# Side-chain swaps in a minibinder against a Nocardia cold-shock protein

The target is a cold-shock protein from Nocardia.

Target sequence: MPTVHRITKRGRKNVKFGTVKWFNHEKGFGFITPDSGPDLFVRQADVHGHDALHRDQHVTFDAIDSPKGPAAQNVRSL

Starting binder sequence: MSEEEEEEIERFAADMWLIYRYQYELRRGRSGSRRFARRVIRAARRFLEDPEFRRLYRKFGGDLRELDRMLEELLRRAAAAA

All structures, and all judgments of whether a swap strengthens, weakens or preserves binding, are computed rather than measured.

## 1. I9R and Y24N

Two swaps in binder helix 1 replace Ile9 with arginine and Tyr24 with asparagine. The starting design cannot be placed reliably on the target, so neither old residue has known contacts. After these swaps, the binder is predicted to hold on to the target more loosely than the starting design does. The mutant's placement is also uncertain, leaving no contacts to explain the result. The starting design remains the current lead.

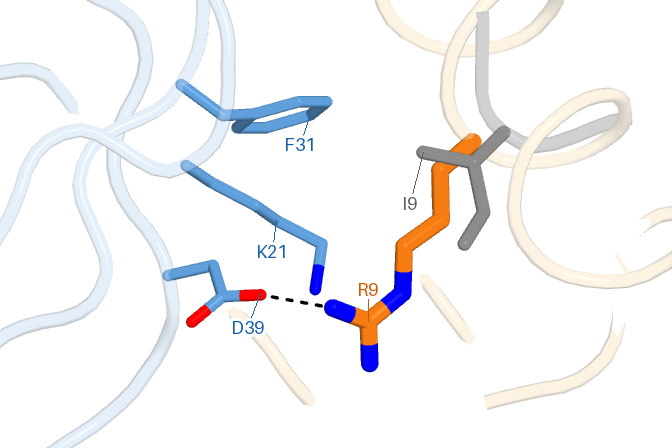
I9R, with the old binder laid onto the new pose, showing the old side chain in gray, the new one in orange, and target Lys21, Phe31 and Asp39 in blue. Throughout, dashed lines are the polar contacts of just the one model drawn; the discussion ignores those that don't recur across predictions.

## 2. Y57F

This swap removes the hydroxyl from Tyr57 in binder helix 3, whose contacts are likewise unknown. Following Y57F, the target is expected to be bound about as well as by the current lead. Phe57 makes no lasting contact with the target, which may be why the swap matters little. It is not kept.

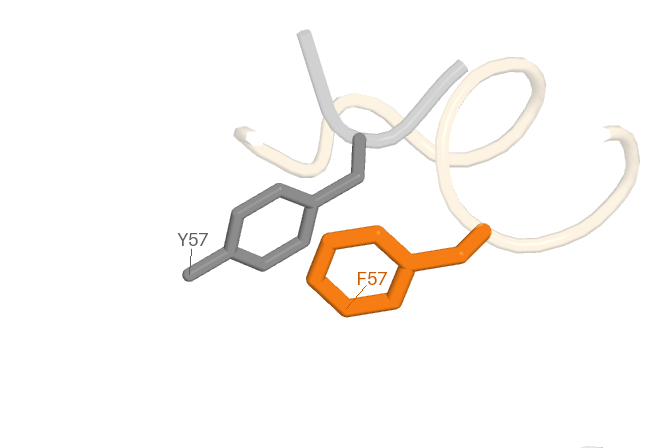
Y57F, with the old binder laid onto the new pose and no target residue near enough to draw.

## 3. M16F and Y24L

Binder Met16 becomes phenylalanine and Tyr24 becomes leucine, both in helix 1 and neither with assignable contacts. The predicted effect of the pair is to lower affinity. The mutant has no dependable pose either, so the cause is unclear, and both swaps are dropped.

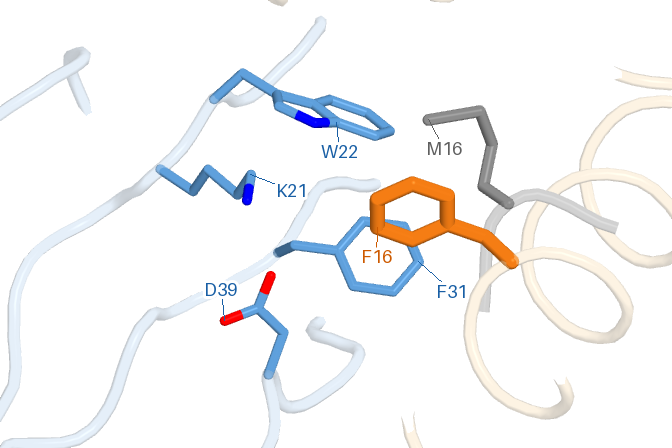
M16F beside target Lys21, Trp22, Phe31 and Asp39.

## 4. Y20F and K59E

Binder Tyr20 in helix 1 loses its hydroxyl, and Lys59 in helix 3 reverses its charge. Their earlier partners are unknown. After both swaps, the modelled binder grips the target more tightly than the current lead does.

A defined pose emerges, with Phe20 against target Phe31 and Asp39, and Glu59 hydrogen-bonded to target Asn24. A ring without a hydroxyl may be easier to bury, and the hydrogen bond may help position helix 3, but this mutant does not separate the two effects. Both swaps are carried forward.

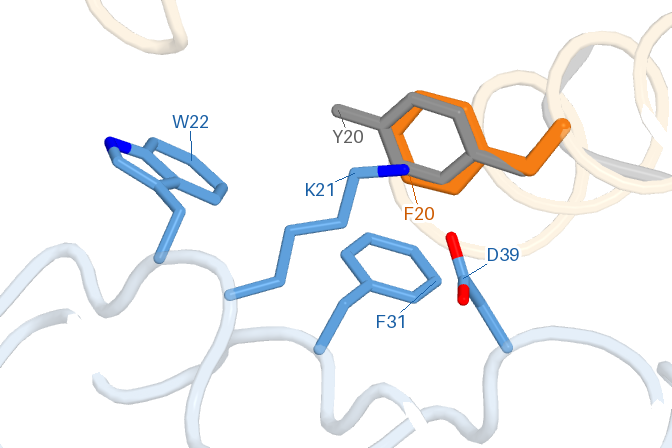
Y20F beside target Lys21, Trp22, Phe31 and Asp39.

## 5. E59V

Valine replaces binder Glu59, the hydrogen-bond partner of target Asn24. Following E59V, the target is expected to be bound worse than by the current lead. The pose becomes uncertain again. Valine's side chain cannot form hydrogen bonds and is less suited to a helix, and either property could contribute. Glu59 stays.

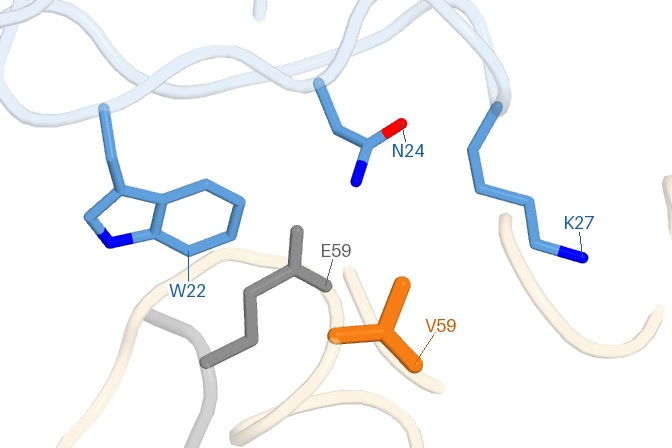
E59V near target Trp22, Asn24 and Lys27.

## 6. W17L

Leucine replaces Trp17 in binder helix 1, which rests on target Phe31, Gly69 and Pro70 and donates a hydrogen bond to the backbone of target Asp39. This swap raises predicted affinity by a large margin.

Leu17 contacts target Phe31, Leu40, Phe41 and Gly69. Binder Phe12 now reaches target Phe31, binder Ala13 trades target Phe29 for Phe31, and the backbone of binder Glu59 gains a hydrogen bond to target Asn24. The smaller side chain probably lets the helix settle onto this hydrophobic patch, outweighing the loss of tryptophan's hydrogen bond. The mutant becomes the current lead.

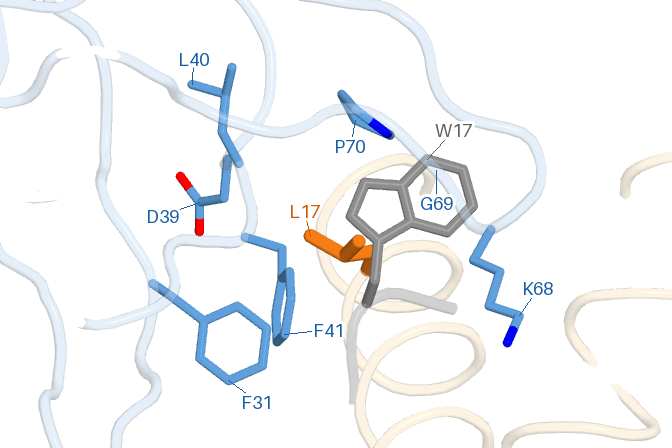
W17L among target Phe31, Asp39, Leu40, Phe41, Lys68, Gly69 and Pro70.

## 7. I9M

Ile9 in binder helix 1, which lies against target Lys27 and Phe29, becomes methionine. After I9M, the binder is predicted to hold the target far more loosely than the current lead does. Met9 keeps only the Phe29 contact. Binder Glu5 also loses its salt bridge to target Lys27, and binder Phe12 leaves target Phe31. Branched isoleucine may brace this end of the helix better than flexible methionine can. Ile9 is retained.

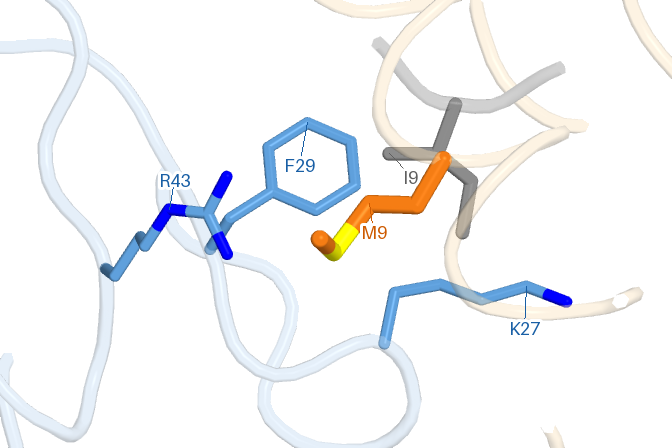
I9M beside target Lys27, Phe29 and Arg43.

## 8. F20P and L56F

Proline replaces binder Phe20, which now contacts target Lys21, Trp22, Phe31 and Asp39. Phenylalanine replaces Leu56 in binder helix 3, which only grazes target Lys27. Following these swaps, the target is expected to be bound far worse than by the current lead. No reliable pose remains. Proline is the likelier cause, since it removes the ring and interrupts helical hydrogen bonding, but its effect is not isolated. Neither swap is kept.

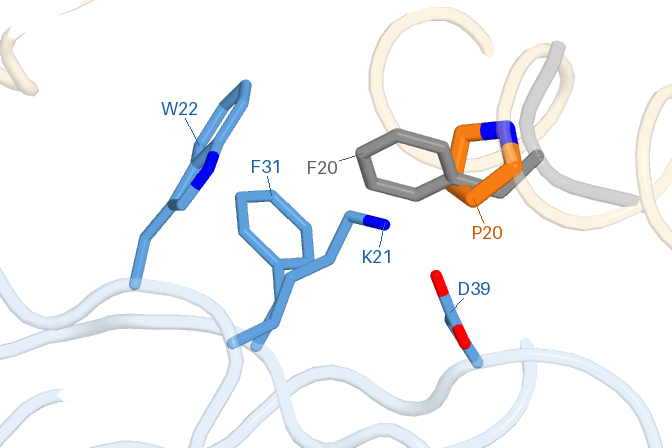
F20P, with the mutant laid onto the earlier design's pose, near target Lys21, Trp22, Phe31 and Asp39.

## 9. F20D

Binder Phe20, with the same target partners, now becomes aspartate. The computed effect is a large drop in affinity.

Asp20 touches target Asp39 and hydrogen-bonds to its backbone, but this brings two negative charges together. Contacts shift along helix 1: binder Glu6, Ile9 and Ala14 gain target Arg43, Phe41 and Lys68, respectively, while binder Glu5, Met16 and Leu17 lose target Lys27, Trp22 and Phe41. Repulsion and lost aromatic packing probably outweigh the gains, and Phe20 stays.

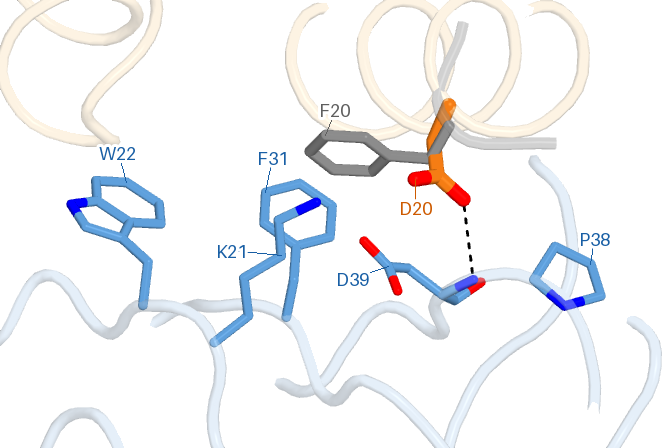
F20D beside target Lys21, Trp22, Phe31, Pro38 and Asp39.

## 10. A13L

Leucine replaces Ala13 in binder helix 1, which sits against target Phe31 and Phe41. After A13L, the modelled binder holds the target much more loosely than the current lead does. Leu13 touches target Phe29 and Phe31 but not Phe41, and binder Phe12 loses target Phe31. A methyl group may be all that fits comfortably where the helix passes over these rings. The swap is discarded.

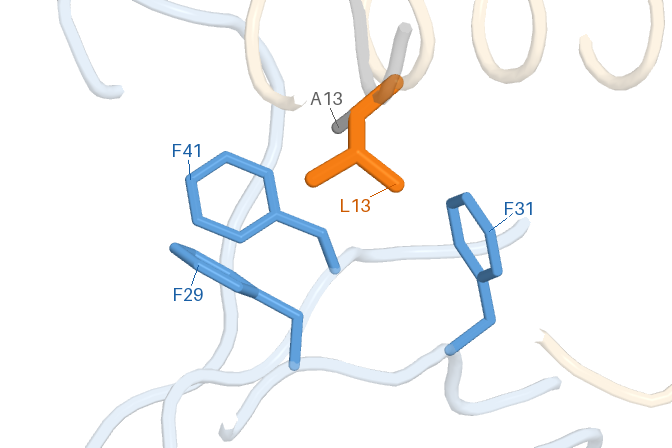
A13L beside target Phe29, Phe31 and Phe41.

## 11. L17A and F60M

Binder Leu17, in contact with target Phe31, Leu40, Phe41 and Gly69, becomes alanine. Phe60 in binder helix 3, against target Trp22, Phe23, Asn24 and Phe29, becomes methionine. Following these swaps, the target is predicted to be bound far worse than by the current lead.

Met60 keeps the same partners, whereas Ala17 reaches only target Phe31, a residue that binder Phe12 and Ala13 no longer touch. This suggests that alanine underfills the site, although a cost from Met60 cannot be excluded. Both swaps are dropped.

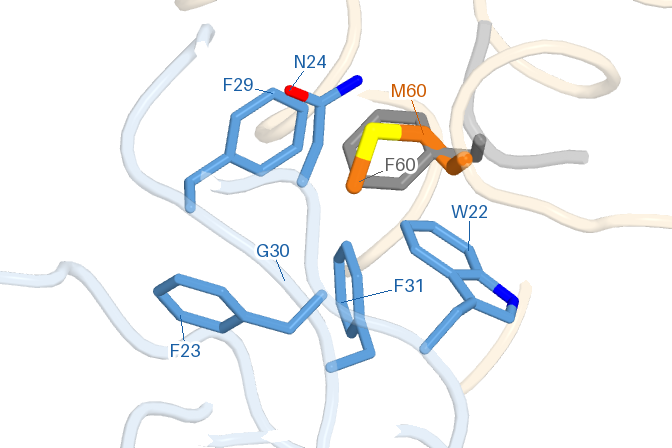
F60M among target Trp22, Phe23, Asn24, Phe29, Gly30 and Phe31.

## 12. A13Y and M16Q

Tyrosine replaces binder Ala13, next to target Phe31 and Phe41, and glutamine replaces binder Met16, next to target Trp22 and Phe31. Together they lower predicted affinity sharply. The mutant cannot be positioned with confidence, so contacts offer no explanation. Crowding at position 13 and a polar amide facing aromatic rings are both plausible causes. The current lead is unchanged.

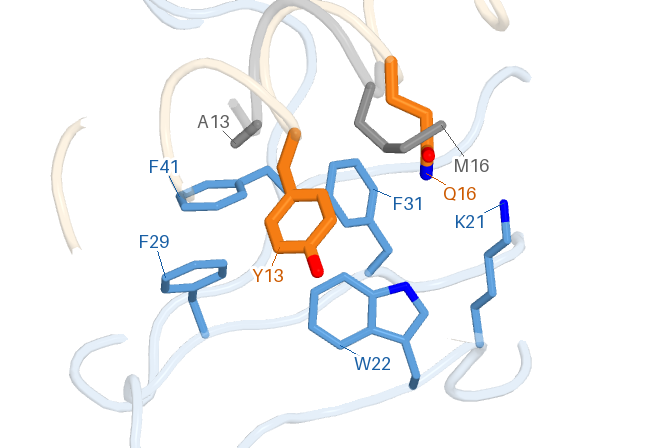
A13Y and M16Q near target Lys21, Trp22, Phe29, Phe31 and Phe41.

## 13. F60L

Binder Phe60, which lies on target Trp22, Phe23, Asn24 and Phe29, becomes leucine. After F60L, the binder is predicted to hold on to the target far more tightly than the current lead does.

Leu60 keeps those partners and adds target Phe31. Binder Glu6 gains a salt bridge to target Arg43, while binder Ala14 and Leu17 reach target Lys68 and Pro70, respectively. In exchange, binder Glu10 loses its salt bridge to target Lys68, binder Met16 leaves target Trp22, and the backbone hydrogen bond from binder Glu59 to target Asn24 disappears. Compact, branched leucine may nest among the target's rings better than phenylalanine does. This mutant becomes the current lead.

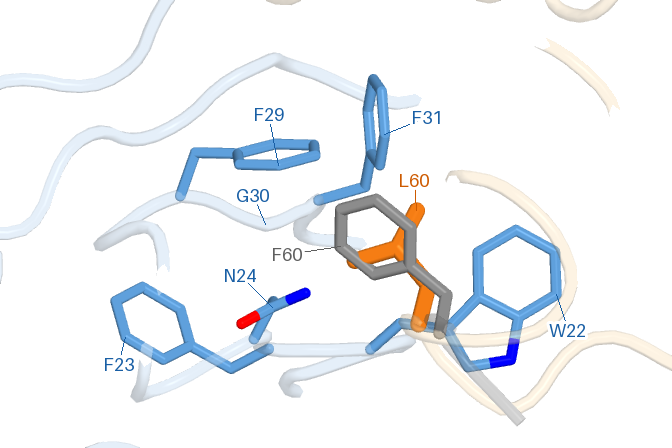
F60L among target Trp22, Phe23, Asn24, Phe29, Gly30 and Phe31.

## 14. A13E

Glutamate replaces binder Ala13, which in the current lead touches target Phe41. Following A13E, the target is expected to be bound less well than by that lead. Glu13 contacts target Phe41 and Lys68, with no salt bridge evident, and binder Leu60 loses target Phe23 and Asn24. As with leucine and possibly tyrosine, extra bulk here seems to disturb the fit elsewhere. Ala13 is retained.

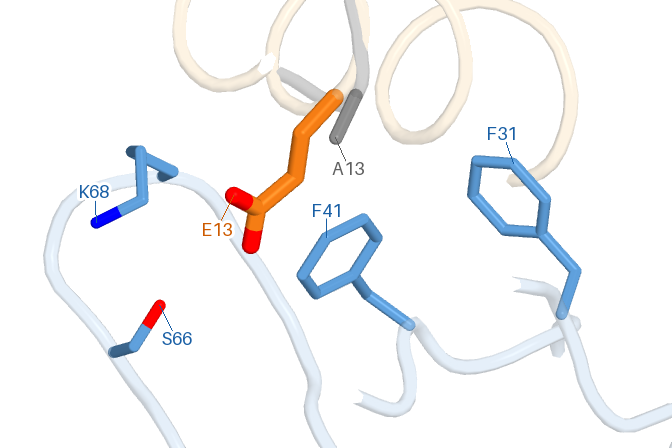
A13E beside target Phe31, Phe41, Ser66 and Lys68.

## 15. G32P and Y57F

Proline replaces Gly32, a binder loop residue with no persistent target contact, and phenylalanine replaces binder Tyr57, which now rests on target Trp22. The pair leaves computed affinity about unchanged. Pro32 stays off the interface, Phe57 still meets target Trp22, and binder Met16 regains that same residue. The hydroxyl at position 57 again appears dispensable. Neither swap is carried forward.

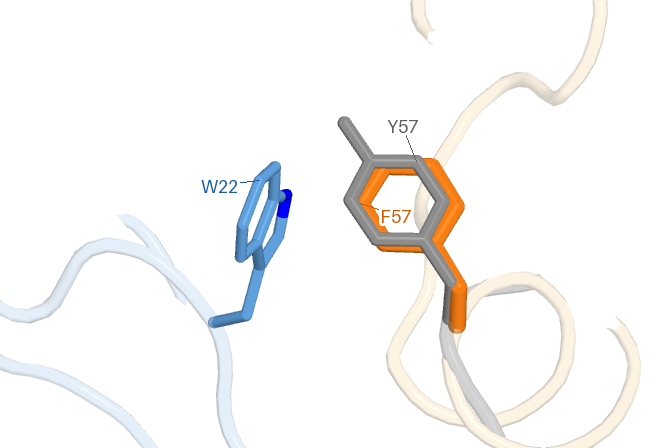
Y57F beside target Trp22.

## 16. E8L

Glu8 in binder helix 1 has no consistent target partner and is changed to leucine. After E8L, the modelled binder holds the target about as tightly as the current lead does. Leu8 finds no partner either, so its hydrophobic surface presumably adds nothing to the interface. Glu8 stays.

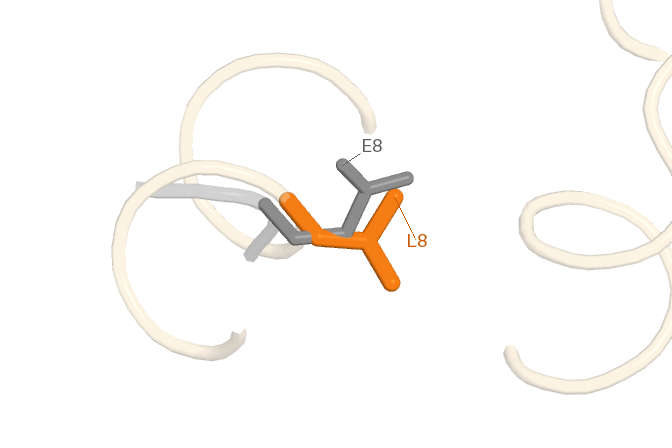
E8L, with no target residue near enough to draw.

## 17. M1W and E10Y

Tryptophan replaces the binder's N-terminal Met1, which contacts target Lys27. Tyrosine replaces Glu10 in binder helix 1, which only brushes target Arg43 and Lys68. Following these swaps, the target is predicted to be bound worse than by the current lead.

Trp1 hydrogen-bonds to the backbone of target Lys27 and lies against target Phe29 and Arg43, while Tyr10 meets target Phe41 and Lys68. The backbone of binder Glu59 regains its bond to target Asn24. However, binder Glu6, Ile9 and Ala14 lose target Arg43, Lys27 and Lys68, respectively. The new rings may displace interactions worth more than those they add, though neither can be singled out. Both swaps are dropped.

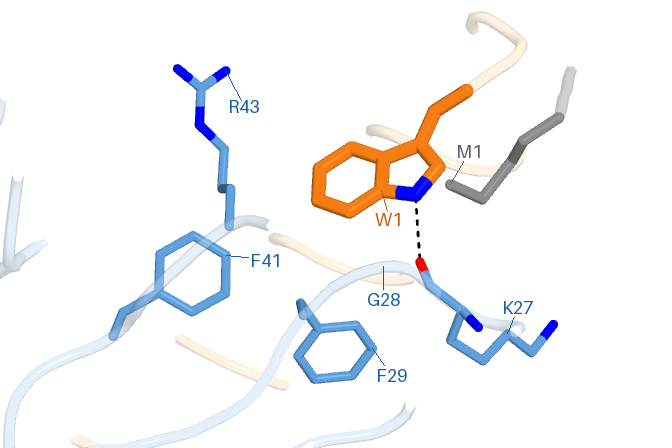
M1W near target Lys27, Gly28, Phe29, Phe41 and Arg43.

## 18. Y22F

This swap removes the hydroxyl from Tyr22 in binder helix 1, which has no stable contact with the target. It keeps predicted affinity essentially unchanged. Binder Phe22 also lies outside the interface, consistent with a neutral result, and the swap is not adopted.

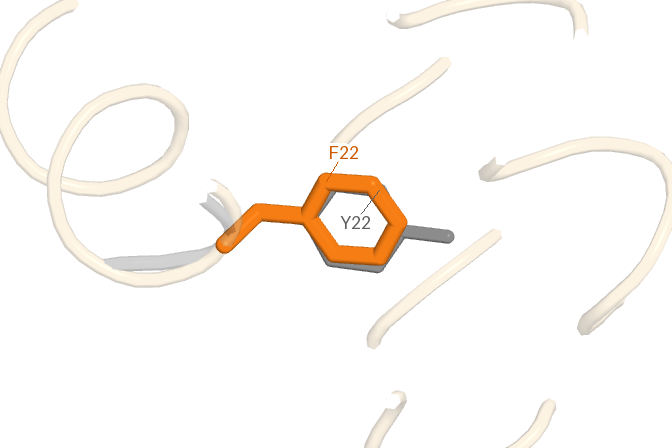
Y22F, with no target residue close enough to show.

## The resulting design and what the target favors

The best design overall is mutant 13, which carries W17L, Y20F, K59E and F60L. It has a confidently modelled interface and is predicted to bind far better than the starting design.

Final binder sequence: MSEEEEEEIERFAADMLLIFRYQYELRRGRSGSRRFARRVIRAARRFLEDPEFRRLYRELGGDLRELDRMLEELLRRAAAAA

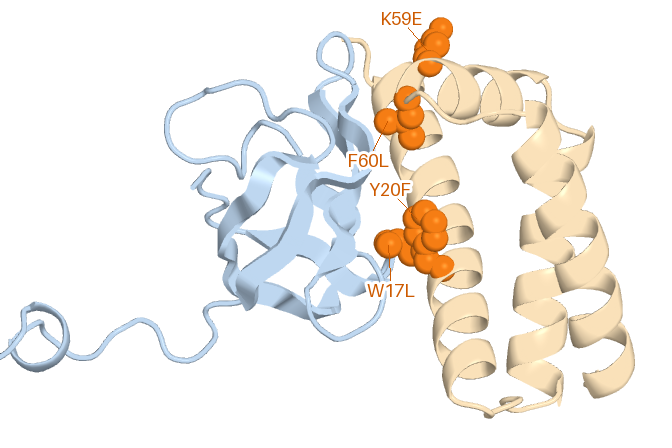
The whole final complex, with the target in pale blue, the binder in pale orange and the side chains that differ from the start as orange spheres.

The predictions favor closely fitted hydrophobic side chains over the target's aromatic strand residues Trp22, Phe29, Phe31 and Phe41. Binder positions 17, 20 and 60 form the core of this interface, and all reach target Phe31. Leucine is strongly preferred to tryptophan at 17 and to phenylalanine at 60, while phenylalanine suits position 20. Along helix 1, the predictions also favor branched isoleucine at 9 and small alanine at 13, with binder Phe12 and Met16 adding nonpolar cover.

At the rim, binder Glu5 and Glu6 form modelled salt bridges with target Lys27 and Arg43, although neither glutamate is tested by a swap. Glutamate is favored over valine at binder position 59, even though it has no steady contact in the final model. The swaps tried at binder positions 8, 22, 32 and 57 make little predicted difference.

The predictions argue against enlarging binder position 13, using methionine at 9, or placing an acid at 20 beside target Asp39. Less directly, paired swaps caution against proline at 20, alanine at 17 and large rings at 1 and 10. New contacts alone do not ensure better predicted binding, which appears to depend on each side chain fitting without unseating its neighbors.